Q: What is the target?

A: It is a DUF1836 domain-containing protein from Agrilactobacillus fermenti, possibly just one domain of it.

Q: Which site does the binder cover? These are the sequences.

Target: MTANHTVIAKLPNWDDLPSFGLQLKQLIEVANSFIVPITGQQITKTMIQNYFKDGVLDTPEHQTYERKQVAGAIVVGMLKNVFSLNEIRNGLHWILTESAPQSGYDNFVNIFNEQAAENLLEPKSLKKIKLKSPSQSTIMQYGAVQTVLFWLFTKNFLQDGSRSGSTT

Starting design, an 80-residue minibinder: HDYLREVLSDLFEYMPNMSLLRMLRGMERSLEEAIRAAERLAESSDGEEKEEYKEYAEYFKDMLEEIRELIREVEEAMAQ

A: Its three helices lie against a largely hydrophobic target helix, from about I139 to L158, and the preceding loop around L126 to P134. All structures and effects on binding here are computed, so they are plausible estimates rather than measurements.

Q: The first trial is V7Y/D10F, in helix 1. What happens?

A: Computed binding goes down sharply. V7 originally rests on target L126 and shares a backbone hydrogen bond with I129, while D10 hydrogen-bonds to the backbone of target L131. Phenylalanine's ring cannot make that bond, but the variant has no reliable pose to show which change matters.

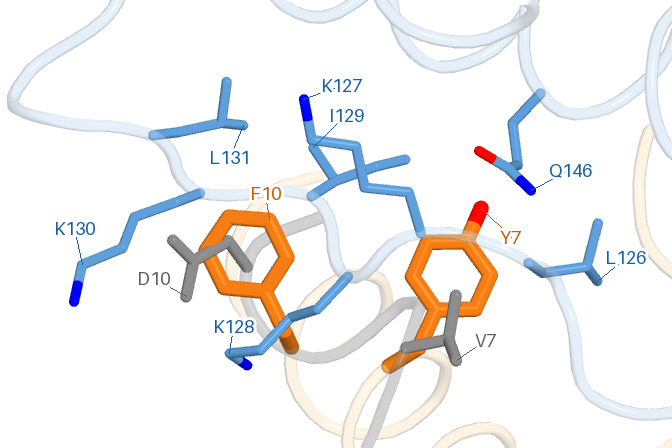
V7Y/D10F near target L126, I129 and L131, with old side chains gray, new ones orange and target residues blue. Only one of the repeated predictions is pictured each time, with dashes for its possible hydrogen bonds; the text follows the consensus of the predictions, so the two can differ.

Q: What about E6L/D10M/L11K?

A: It is predicted to bind much worse, and its placement is uncertain. The changes remove E6's salt bridge to target K128 and D10's hydrogen-bonding group. They also put a charge where L11 meets target I129 and Y142, a patch that probably prefers a nonpolar partner.

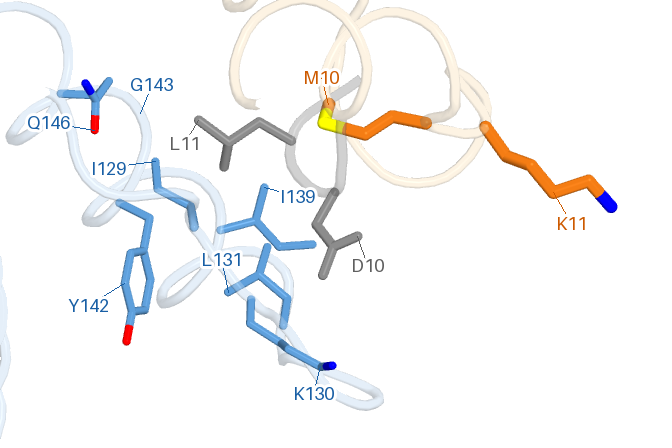
D10M/L11K near target L131, I129 and Y142.

Q: How does D10Q/E33Q/L41M fare?

A: Computed binding falls a long way, again without a dependable pose. In helix 2, E33 only grazes target L158, and L41 lies against target G161. Glutamine is longer than D10 and uncharged, so it may fit the target loop poorly, though any of the changes could contribute.

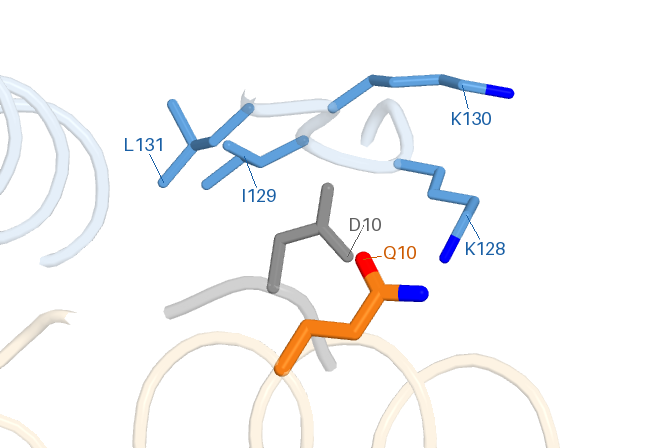
D10Q beside target K130 and L131.

Q: And V7Y/L41K/Y56K, with a change in each helix?

A: This is predicted to bind much better and becomes the working design. Y7 keeps valine's contacts, reaches target K127 and Q146, and hydrogen-bonds to Q146. Position 41 moves from target G161 to L158. Where Y56 simply leaned on target F157, K56 touches F157 and L158 and hydrogen-bonds to their backbones and that of D160. Lysine suits the exposed carbonyl oxygens at a helix end. The credit cannot be divided, but Y7's presence here casts suspicion on D10F in the first trial.

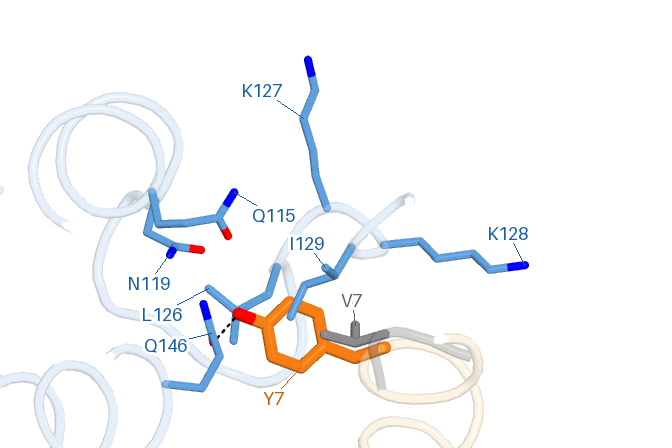
V7Y among target L126, K127, I129 and Q146.

Q: What does R22G/M27F/A34D do in helix 2?

A: Computed binding drops steeply, and the model cannot place the binder with confidence. R22 loses the side chain that meets target E87, and glycine tends to destabilize helices. A rigid ring replaces flexible M27 against target Q146 and F150, and a charge replaces small A34 against target T154. Each is a plausible cost.

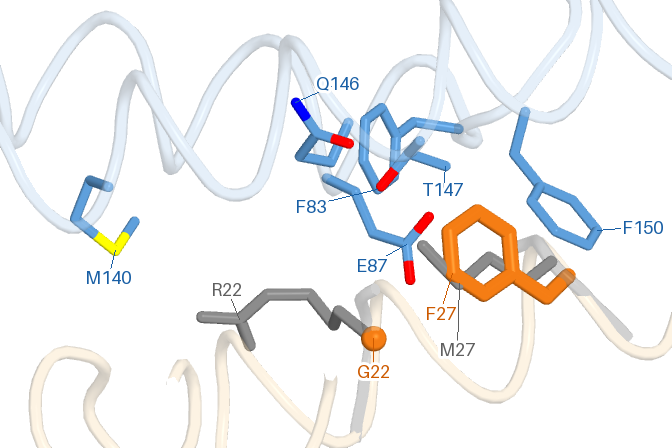
R22G/M27F near target E87, Q146 and F150.

Q: Next is Y7S/Y59V/M63I. How does it compare?

A: It is predicted to bind far worse. S7 merely brushes target I129, giving up tyrosine's packing and its bond to Q146. In helix 3, position 59 trades target K124 and F157 for P123, while position 63 leaves target F150 and F153. The shorter side chains apparently cannot span these gaps.

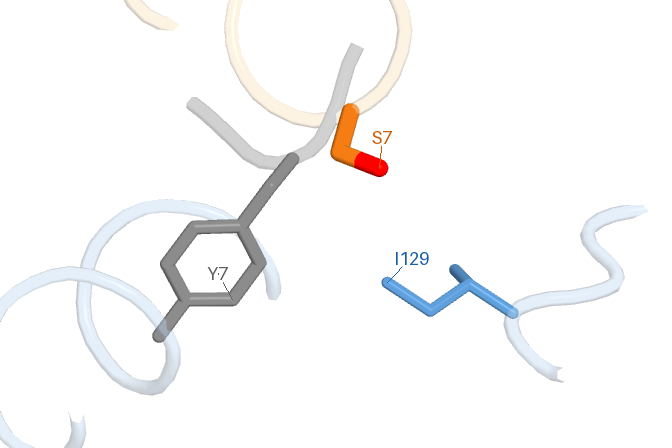
Y7S beside target I129.

Q: What comes of S30I/M63F?

A: Computed binding is essentially unchanged, so the working design stays. S30 touches target W151, and isoleucine adds V82, F150 and T154. F63 keeps target P123 and F153 but exchanges F150 for K124. The changes may offset each other, or both may matter little.

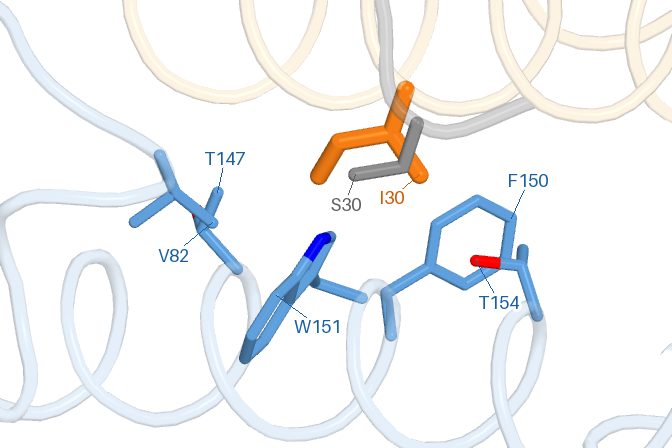
S30I among target V82, F150, W151 and T154.

Q: And Y53E/K56V/F60V, all in helix 3?

A: The variant is predicted to bind worse. E53 swaps contact with target L158 for a salt bridge to R163, although binder K41 now also lies near that positive charge. V56 still touches target F157 but loses lysine's hydrogen bonds. F60 nestles against target F153, T154 and F157, whereas valine hardly reaches F153. The new salt bridge seems too little compensation.

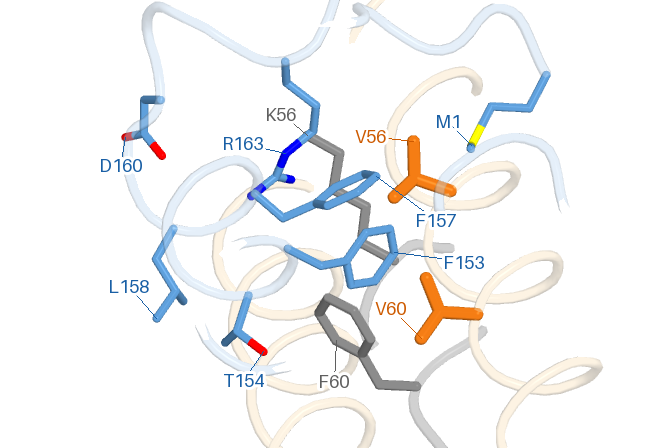
K56V/F60V near target F153, F157 and L158.

Q: What happens with Y7F/D10N/K56Q?

A: Computed binding goes far down, leaving no trustworthy pose. F7 lacks the hydroxyl for bonding to target Q146, N10 removes the charge beside the backbone of target L131, and Q56 removes the charge at the target helix end. These modest substitutions all alter polar contacts, which may explain their combined cost.

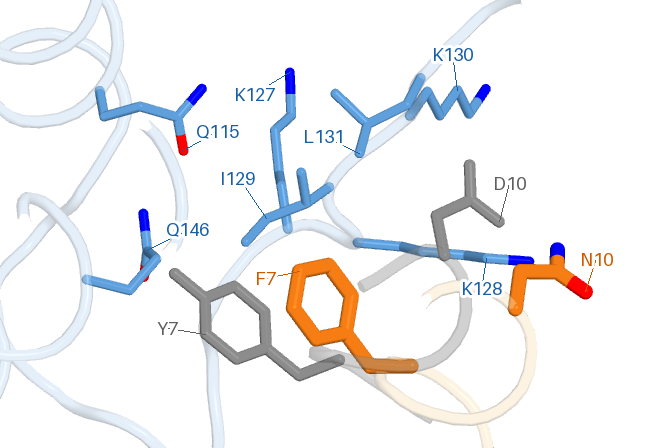
Y7F/D10N near target Q146, I129 and L131.

Q: How about M23V/G26K, in helix 2?

A: Computed binding goes up, and both changes join the working design. G26 scarcely meets target V82 and T147. Lysine lays its chain along V82, F83 and T147, hydrogen-bonds to the V82 backbone and forms a salt bridge with target E87. V23 only skims target G143 and T147, where methionine sat firmly against G143, and binder Y7 loses its contacts with target I129. K26 looks the likelier source of the gain, though it is not tested alone.

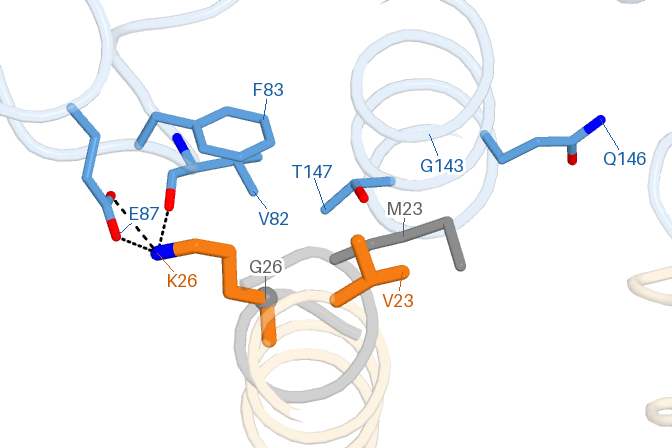
M23V/G26K near target V82, F83, E87 and T147.

Q: What is the result of M15L/Y59D?

A: It is predicted to bind much worse. M15, in the loop after helix 1, lies against target I139 and M140, while leucine just grazes G143. Y59 covers target F157, but aspartate finds no lasting partner. Binder K56 also loses its bond to target L158. Lost hydrophobic contact in both places is a likely cause.

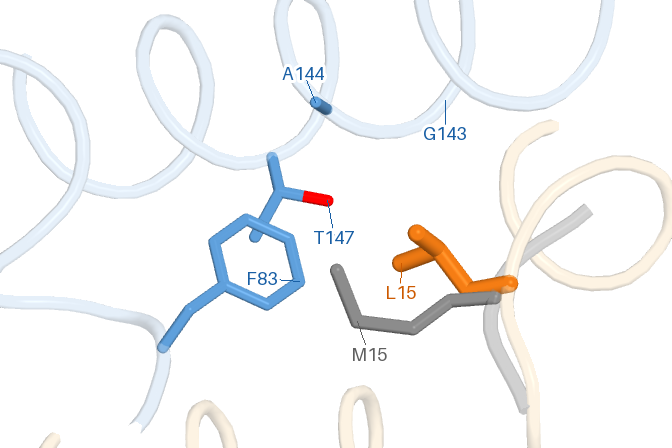
M15L near target G143 and T147.

Q: And Y14M/M63F?

A: Computed binding declines heavily, with no settled pose. Y14's ring rests on target P134 and I139, and M63 on target F150 and F153. Since M63F appears in an earlier neutral trial, losing the ring at 14 is the stronger suspect, although the surrounding sequence differs.

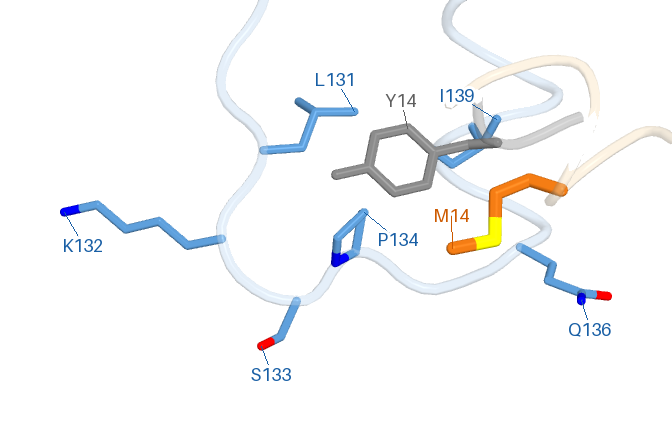
Y14M near target P134 and I139.

Q: What follows from L11V/L31I/E48D?

A: The design is predicted to bind far worse. L11 reaches target Y142, G143 and Q146, but valine keeps only Y142, and binder Y7 loses Q146 too. Position 31 still touches target F150, and position 48 stays off the interface. Shortening L11 is the likeliest explanation, and branching near the backbone may also weaken the helices.

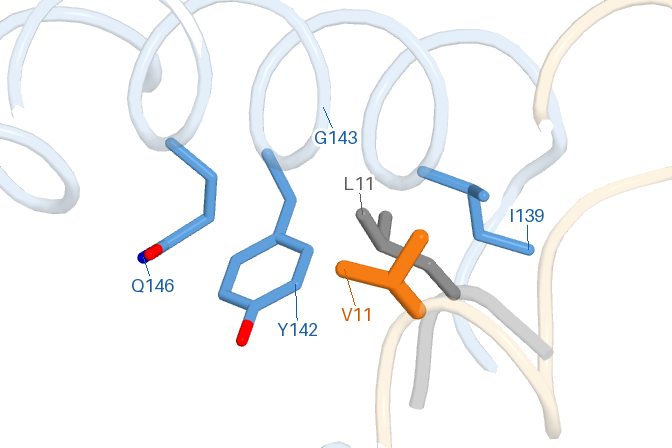
L11V beside target Y142, G143 and Q146.

Q: How does Y3L/K56R do?

A: Computed binding is much lower, and the pose is unreliable. Y3 loses the ring that rests on target P123. Arginine keeps K56's charge, but its broad tip may fit the backbone of target F157 and L158 less well. Their effects cannot be separated.

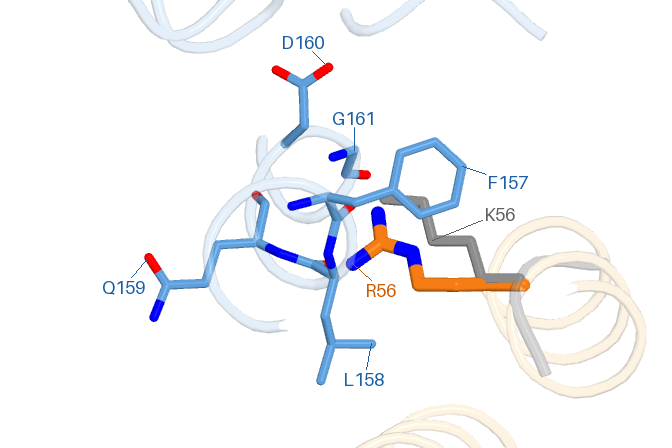
K56R near target F157, L158 and D160.

Q: And Y7E/D10N/E52A?

A: It is predicted to bind much worse, and the binder shifts position. Y7 touches target L126 and Q146, D10 touches target L131 and Y142, and E52 brushes target G161 and T168. None of their replacements holds a stable contact. A charge in place of Y7's ring may help dislodge helix 1.

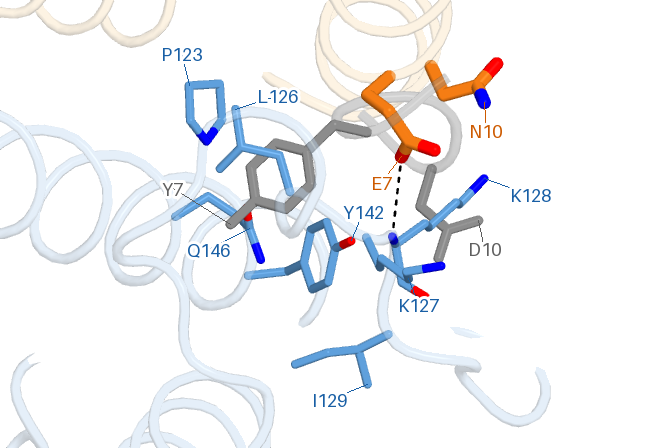
Y7E/D10N near target L126, Y142 and Q146.

Q: Which design is best overall?

A: The one carrying V7Y/M23V/G26K/L41K/Y56K. It has a confidently modelled interface and is predicted to bind much better than the start.

Its sequence: HDYLREYLSDLFEYMPNMSLLRVLRKMERSLEEAIRAAERKAESSDGEEKEEYKEKAEYFKDMLEEIRELIREVEEAMAQ

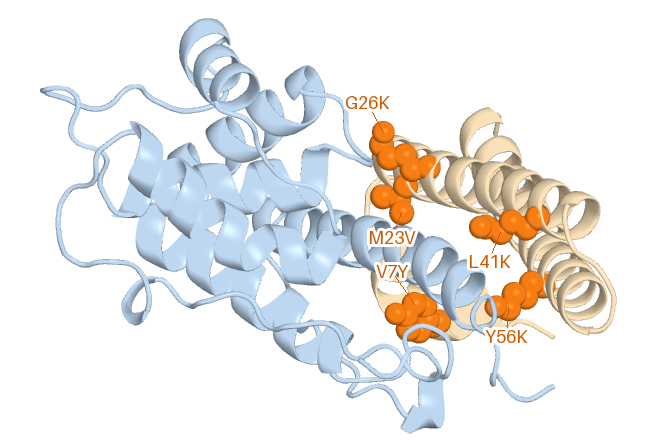
The final complex, with the target pale blue, the binder pale orange and the changed side chains as orange spheres.

Q: What does this target want from a binder?

A: The predictions favor broad nonpolar coverage with well-placed polar contacts at its edges, though every trial combines changes, so individual preferences are inferences. In and just after helix 1, they favor Y7 against target L126 and Q146, L11 against target Y142 and G143, Y14 against target P134, and M15 against target I139 and M140. Binder M27, L31, Y59, F60 and M63 supply sizeable hydrophobic side chains for target F150, F153 and F157.

At the edges, they favor lysine at 26, beside target V82 and E87, and at 56, against the backbone of target F157 and L158. Aspartate is worth keeping at 10, since every variant replacing it is predicted to bind much worse. The predictions argue against shortening the packing side chains, removing the rings at 3, 7, 14, 59 and 60, or putting charges at 7, 11, 34 and 59.